The target is a DUF7455 domain-containing protein from Actinomycetes.

Target sequence: MNSTLTPPPETVAPPAADERCDRCNAAGKLRITLVSGSELVFCGHHANKYAEDLVKITERFATEPDFSWRGADLMAN

Starting nanobody sequence: QVQLQESGGGLVQPGGSLRLSCAASGFTGSAFISSWVRQAPGEGREWVSSINVETGRIYYDDSVKGRFTIARDNVKNTLYLLMDSLKSDDTAVYYCTTIQDLIRGHVGREVWGQGTQVTVSS

Predicted structure:
Amino acid sequence: MNSTLTPPPETVAPPAADERCDRCNAAGKLRITLVSGSELVFCGHHANKYAEDLVKITERFATEPDFSWRGADLMAN
Amino acid sequence: QVQLQESGGGLVQPGGSLRLSCAASGFTGSAFISSWVRQAPGEGREWVSSINVETGRIYYDDSVKGRFTIARDNVKNTLYLLMDSLKSDDTAVYYCTTIQDLIRGHVGREVWGQGTQVTVSS
């Protein structure tokens, strides 16, 4: 039994085709994982609108390939 | 300021049940996501379950599906974790966490409680 492995910090996949924004029910473009391990999904509009707030709570994220998240630039710097 | 306080932990035999509660105080805004996270001695923190207060969606780690139930009462300030069929591997300190509503322009804060000990042993 492997009793001691730290949960993988990088288990985030892009939102599935049927996953919806947690704020408006539009199609998800961004998935984030929080320090708690919770996940949130956002459409492109809300992902960028809240980017500065989201980066402060995001441990890991993934986007659809064709979506550029403003928060990625904020986290890289 | 906002504080979360867990209760309901204790010593229980394998196969037993416990109900954990998380009461919030000093909260003037809305919760967005509330979660349970646990940490066993000498190990990292392990996410257990979450509820999205906005959508009502509920999520569980695979290790607790079918045994644990996250719930909130009609008063939206109390979160529960109903734990059934407890195993020794469930022994840990259990924390509740909450993220405030992001729309108000405040930094989305992940607030943590102080934790409640759950010990499963014969």

All structures and outcomes here come from computational prediction, not measurement.

## Variant 1

Problem: The binder's Ser35 hydrogen-bonds to target Ser38. What does leucine in place of Ser35 do?

Solution: The variant ranks worse and cannot be placed reliably on the target. Losing the hydroxyl may be responsible.

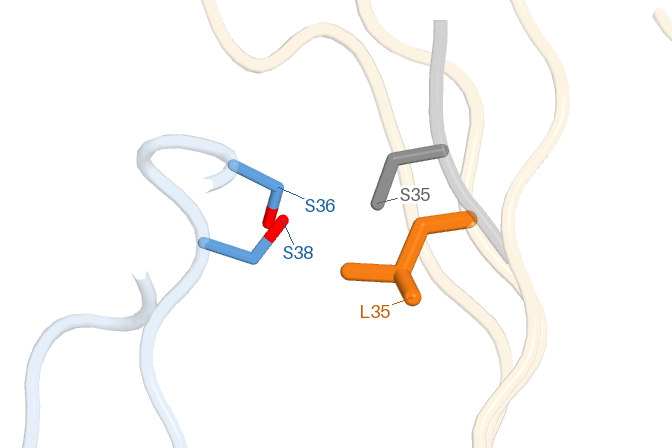
Leucine (orange) in place of Ser35 (gray), with target Ser36 and Ser38 (blue). Here and below, any dashes link polar atoms that lie close in one sampled model; the text follows the consensus of the predictions, so the two can differ.

## Variant 2

Problem: Binder Phe32 packs against target Asp22, Arg23 and Phe42, while binder Ser50 grazes target Ser38. What about aspartate in place of Phe32 and asparagine in place of Ser50?

Solution: This is a predicted loss. The binding arrangement is uncertain, and neither swap can be singled out.

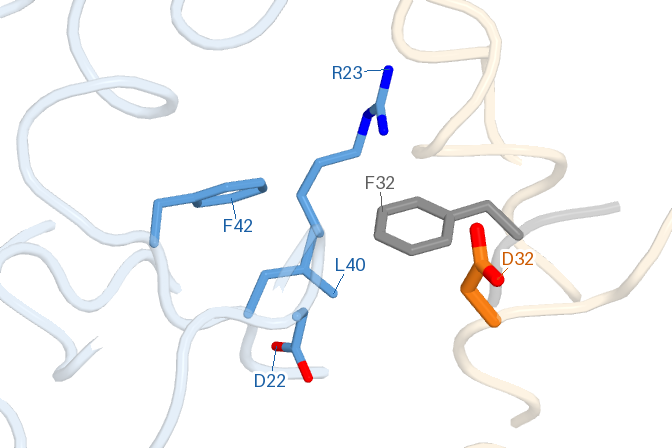
Aspartate in place of Phe32, with target Asp22, Arg23 and Phe42.

## Variant 3

Problem: Binder Ile99 touches target Leu34. How does tyrosine fare in place of both Ile99 and Phe32?

Solution: The calculation disfavors it and finds no dependable pose. Either site may tolerate extra bulk or polarity poorly.

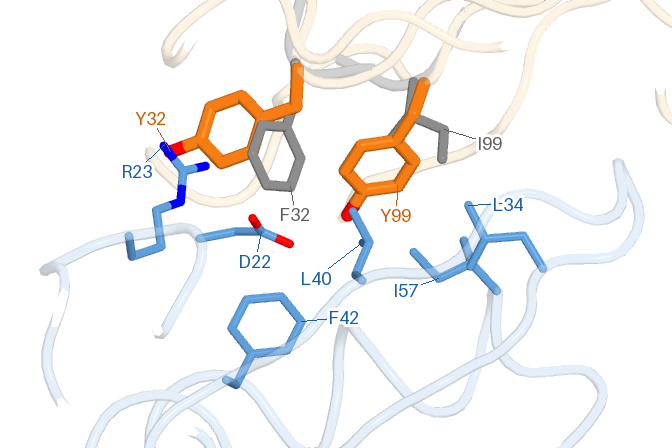
Tyrosines in place of Phe32 and Ile99, overlaid on the parent pose, with target Arg23, Leu34 and Phe42.

## Variant 4

Problem: In the binder's CDR3 loop, Val107 scarcely reaches target Asp53. What follows from isoleucine in its place?

Solution: A large predicted gain makes this the parent sequence. Ile107 packs against target Arg23, Phe42 and Tyr50, and its backbone hydrogen-bonds to Asp53. The extra carbon probably helps it reach the aromatic patch.

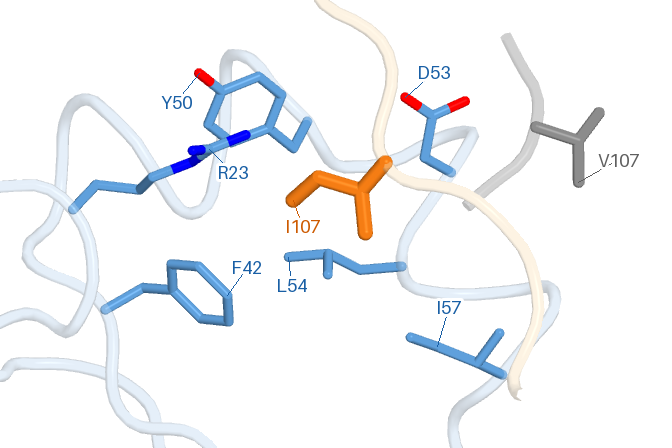
Isoleucine in place of Val107, the old binder overlaid on the new pose, with target Arg23, Phe42, Tyr50 and Asp53.

## Variant 5

Problem: Can leucine serve in place of Phe32, the CDR1 residue against target Asp22, Arg23 and Phe42?

Solution: A weaker binder is expected. Leucine keeps only Arg23, and binder Ile107 loses target Phe42, suggesting that the broad ring also supports neighboring packing.

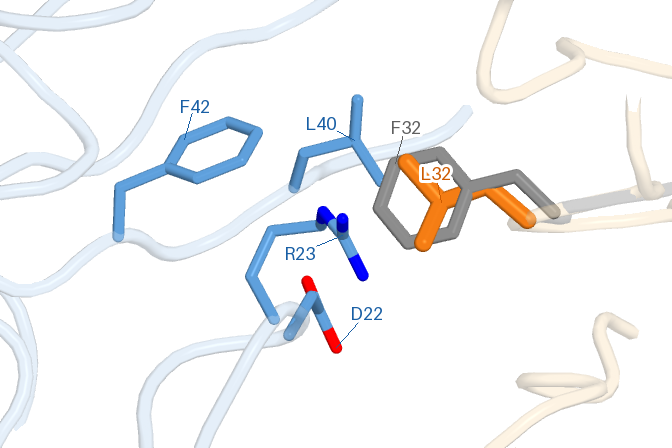
Leucine in place of Phe32, with target Asp22, Arg23 and Phe42.

## Variant 6

Problem: Binder Asn52 hydrogen-bonds to target Asp22's backbone and side chain. What about histidine in its place, plus glutamine in place of Ile99, against target Leu34?

Solution: The pair ranks worse. Glutamine retains Leu34, but histidine loses the backbone bond. The binder shifts, trading other contacts and obscuring the cause.

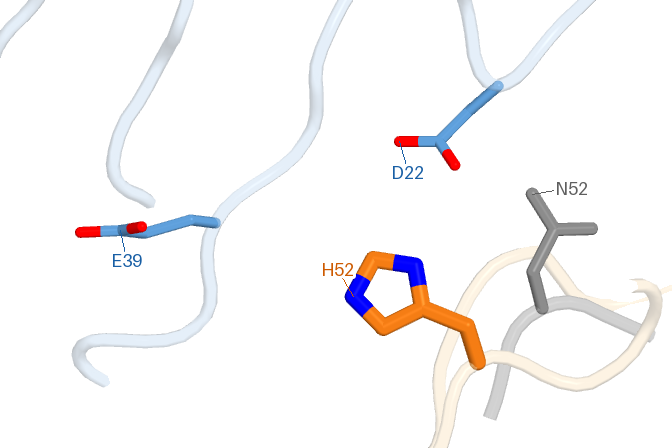
Histidine in place of Asn52, with target Asp22 and Glu39.

## Variant 7

Problem: What does glutamine in place of Ile99, beside target Leu34, do alone?

Solution: It ranks far worse, with no reliable placement. A polar amide probably suits this hydrophobic spot poorly.

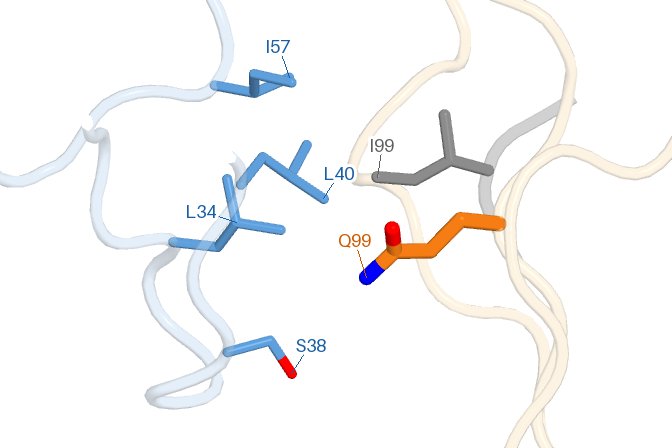
Glutamine in place of Ile99, with target Leu34, Leu40 and Ile57.

## Variant 8

Problem: Binder Glu54 forms a salt bridge with target Arg23, which binder Phe32 also touches. How do isoleucine in place of Glu54 and leucine in place of Phe32 fare?

Solution: Together they are predicted to be harmful. Both side chains merely brush the target, so lost packing and charge pairing may contribute.

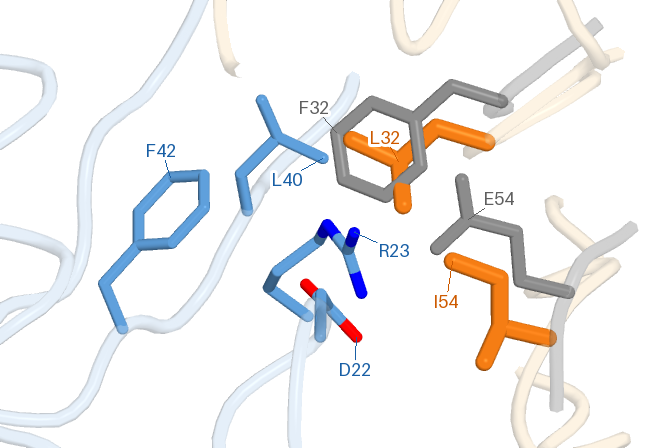
Leucine in place of Phe32 and isoleucine in place of Glu54, with target Asp22 and Arg23.

## Variant 9

Problem: Binder Ile33 rests on target Leu40. What about tryptophan in its place, with histidine in place of Asn52, partner of target Asp22?

Solution: The predicted loss is large. Tryptophan adds contacts with target Ser38 and Glu39, but binder Phe32 loses target Phe42, and binder Glu54 loses its salt bridge. The bulkier pair may displace its neighbors.

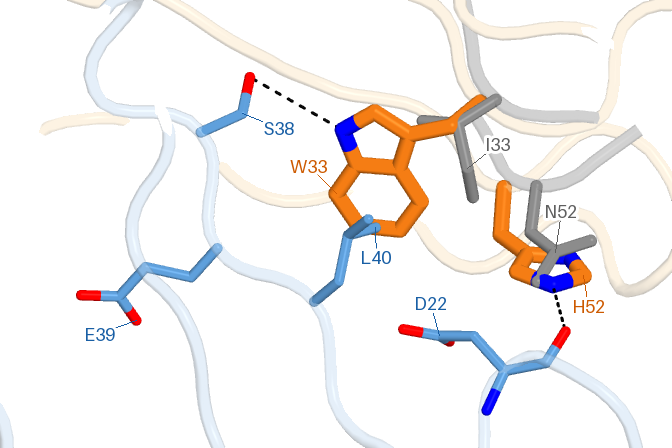
Tryptophan in place of Ile33 and histidine in place of Asn52, with target Asp22, Ser38, Glu39 and Leu40.

## Variant 10

Problem: What happens with leucine in place of Ile99, against target Leu34?

Solution: The ranking is about level, and the parent sequence stays. Leucine touches target Ile57 instead, apparently an even exchange of hydrophobic partners.

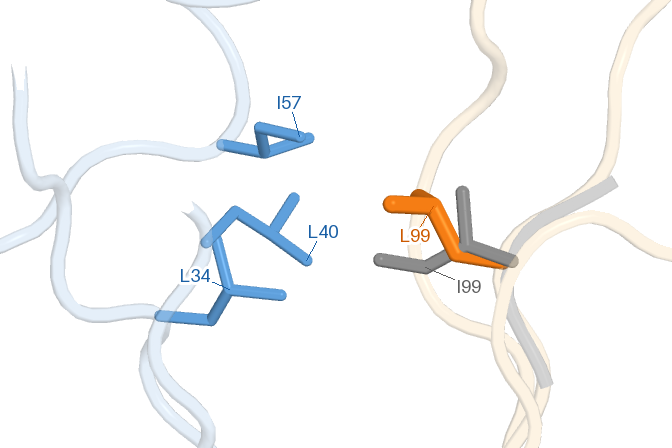
Leucine in place of Ile99, with target Leu34 and Ile57.

## Variant 11

Problem: Gly105 in CDR3 lightly touches target Tyr50. What does aspartate in its place do?

Solution: This variant is expected to be a stronger binder and becomes the parent sequence. Asp105 forms salt bridges with target Arg23 and Lys49, and both hydrogen-bonds to and packs against Tyr50. Its negative charge likely complements this basic patch.

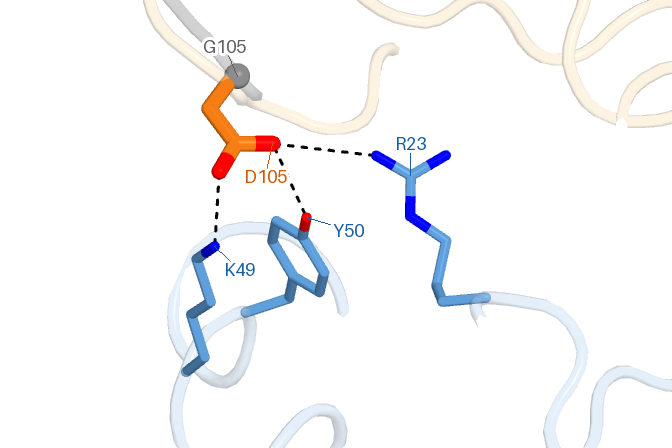
Aspartate in place of Gly105, with target Arg23, Lys49 and Tyr50.

## Variant 12

Problem: Given those contacts, how does leucine in place of Asp105 fare?

Solution: It is strongly disfavored. Leucine lies against target Lys49 and Tyr50 without salt bridges or hydrogen bonding, so packing alone seems insufficient.

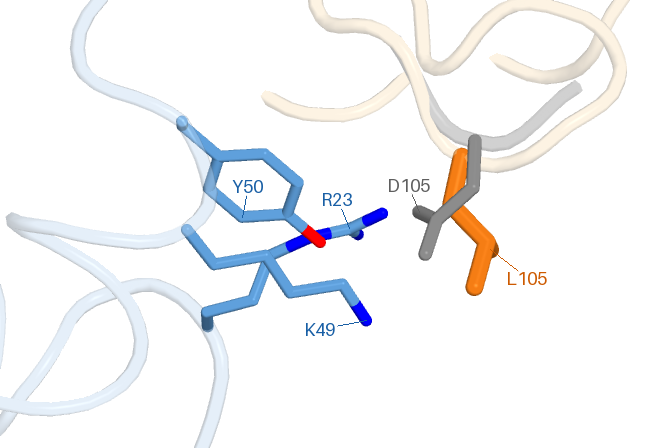
Leucine in place of Asp105, with target Arg23, Lys49 and Tyr50.

## Variant 13

Problem: Binder Phe32 still contacts target Asp22, Arg23 and Phe42. What does aspartate in its place do alone?

Solution: A much weaker binder is expected, and no convincing pose emerges. Aspartate removes the ring and may repel Asp22.

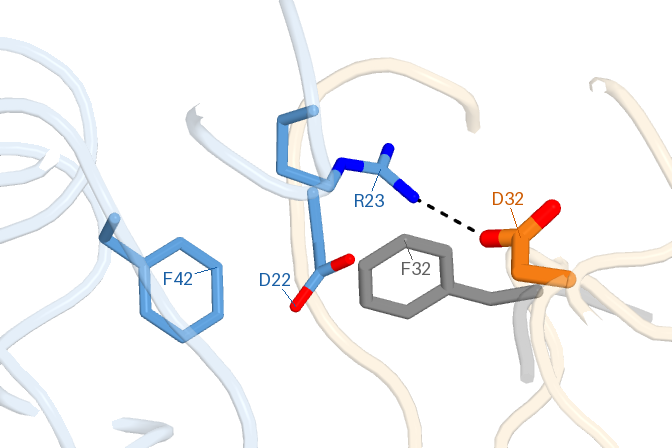
Aspartate in place of Phe32, with target Asp22, Arg23 and Phe42.

## Variant 14

Problem: Binder Arg57 hydrogen-bonds to target Asn25 and Cys21's backbone, while binder Ser35 now only grazes target Ser38. What about asparagine in place of Arg57 and leucine in place of Ser35?

Solution: The variant ranks far worse. Leucine still grazes Ser38, and asparagine hardly reaches Asn25. Arginine's lost bonds may matter, though the leucine swap was also disfavored alone.

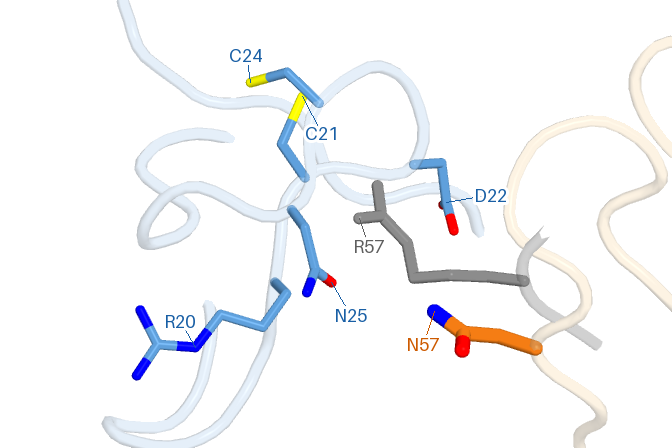
Asparagine in place of Arg57, with target Cys21 and Asn25.

## Variant 15

Problem: In CDR2, Glu54 pairs with target Arg23, and Thr55 skims target Asp22. How do isoleucine in place of Glu54 and valine in place of Thr55 fare?

Solution: The calculation favors the pair, which enters the parent sequence. Isoleucine packs against target Arg23, and valine against Asp22, Arg23 and Cys24. Binder Arg57 gains a hydrogen bond to target Arg20's backbone. These contacts plausibly outweigh the lost salt bridge, though neither swap earns separate credit.

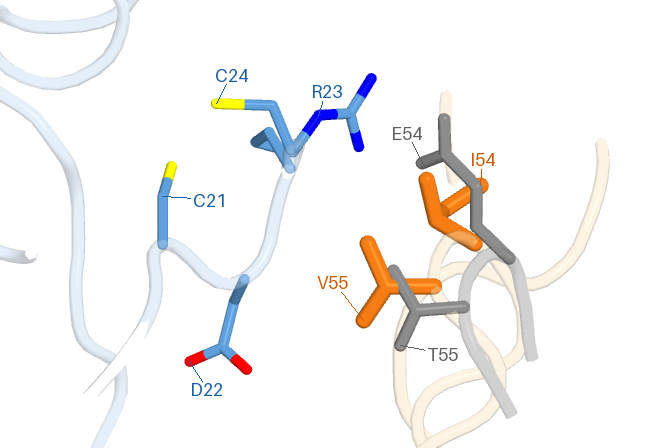
Isoleucine in place of Glu54 and valine in place of Thr55, with target Asp22, Arg23 and Cys24.

## Variant 16

Problem: Binder Arg57 now bonds to the target backbone at Arg20 and Cys21, leans on Arg20 and salt-bridges Asp22. What does serine in its place do?

Solution: It brings a predicted loss. Serine makes no lasting contact, presumably being too short.

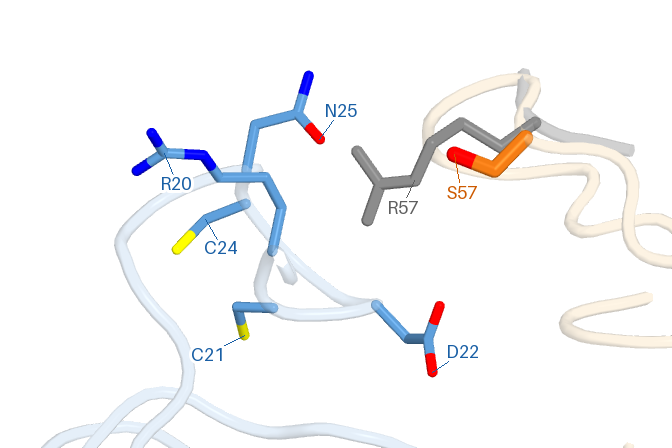
Serine in place of Arg57, with target Arg20, Cys21 and Asp22.

## Variant 17

Problem: What about isoleucine in place of that same Arg57, plus leucine in place of Gly108, which brushes target Ile57?

Solution: The combination ranks far worse. Leucine meets target Asp53, Leu54 and Ile57, but the pose shifts, the new isoleucine finds no stable partner, and binder Asn52 and Val55 lose target Asp22. Added helix packing apparently cannot replace the hold on that loop.

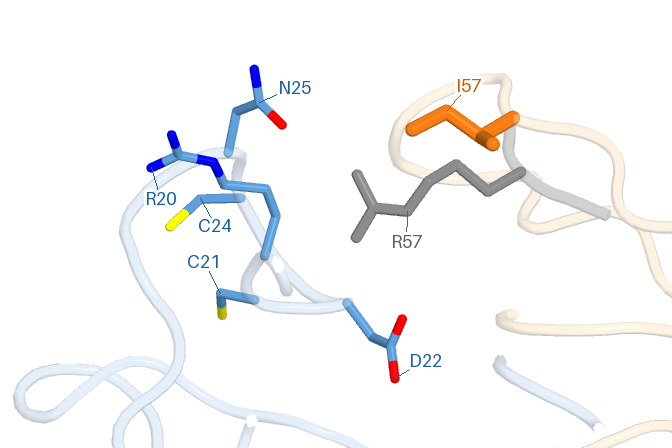
Isoleucine in place of Arg57, with target Arg20, Cys21 and Asp22.

## Variant 18

Problem: In this parent sequence, how does leucine fare in place of Phe32, against target Asp22, Arg23 and Phe42?

Solution: It is predicted to be very harmful. Leucine only skims those residues, and binder Ile54 and Val55 lose target Arg23, suggesting that their packing depends on the ring.

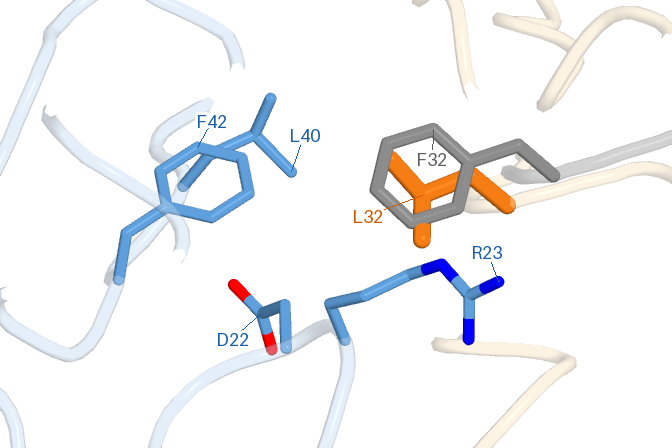
Leucine in place of Phe32, with target Asp22, Arg23 and Phe42.

## What the predictions favor

Variant 15 is best overall and ranks far better than the start, carrying Ile54, Val55, Asp105 and Ile107.

Final sequence: QVQLQESGGGLVQPGGSLRLSCAASGFTGSAFISSWVRQAPGEGREWVSSINVIVGRIYYDDSVKGRFTIARDNVKNTLYLLMDSLKSDDTAVYYCTTIQDLIRDHIGREVWGQGTQVTVSS

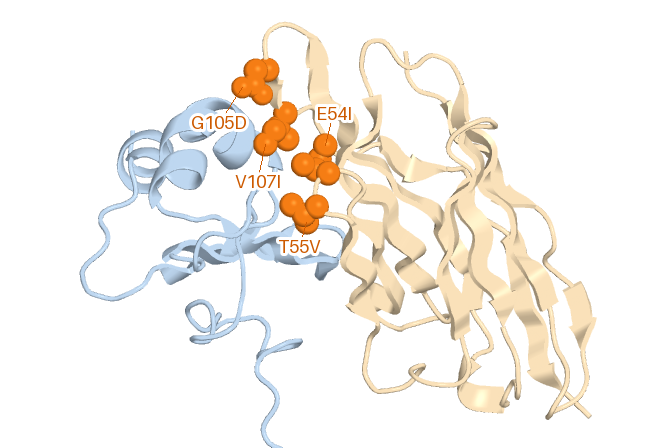
The final complex, with the target pale blue, the binder pale orange and changed side chains as orange spheres.

The predictions favor surrounding the target's loop at Asp22 and Arg23 with the binder's aromatic Phe32, hydrogen-bonding Asn52, branched hydrophobic Ile54 and Val55, and long, positive Arg57. Toward the target's helix at Lys49 and Tyr50, they favor a carboxylate at binder position 105 and isoleucine at 107, while position 99 accepts isoleucine or leucine.

They disfavor replacing binder Phe32, shortening Arg57, glutamine at 99, leucine at 35 or 105, and combinations that add packing at the expense of contacts with the target's loop.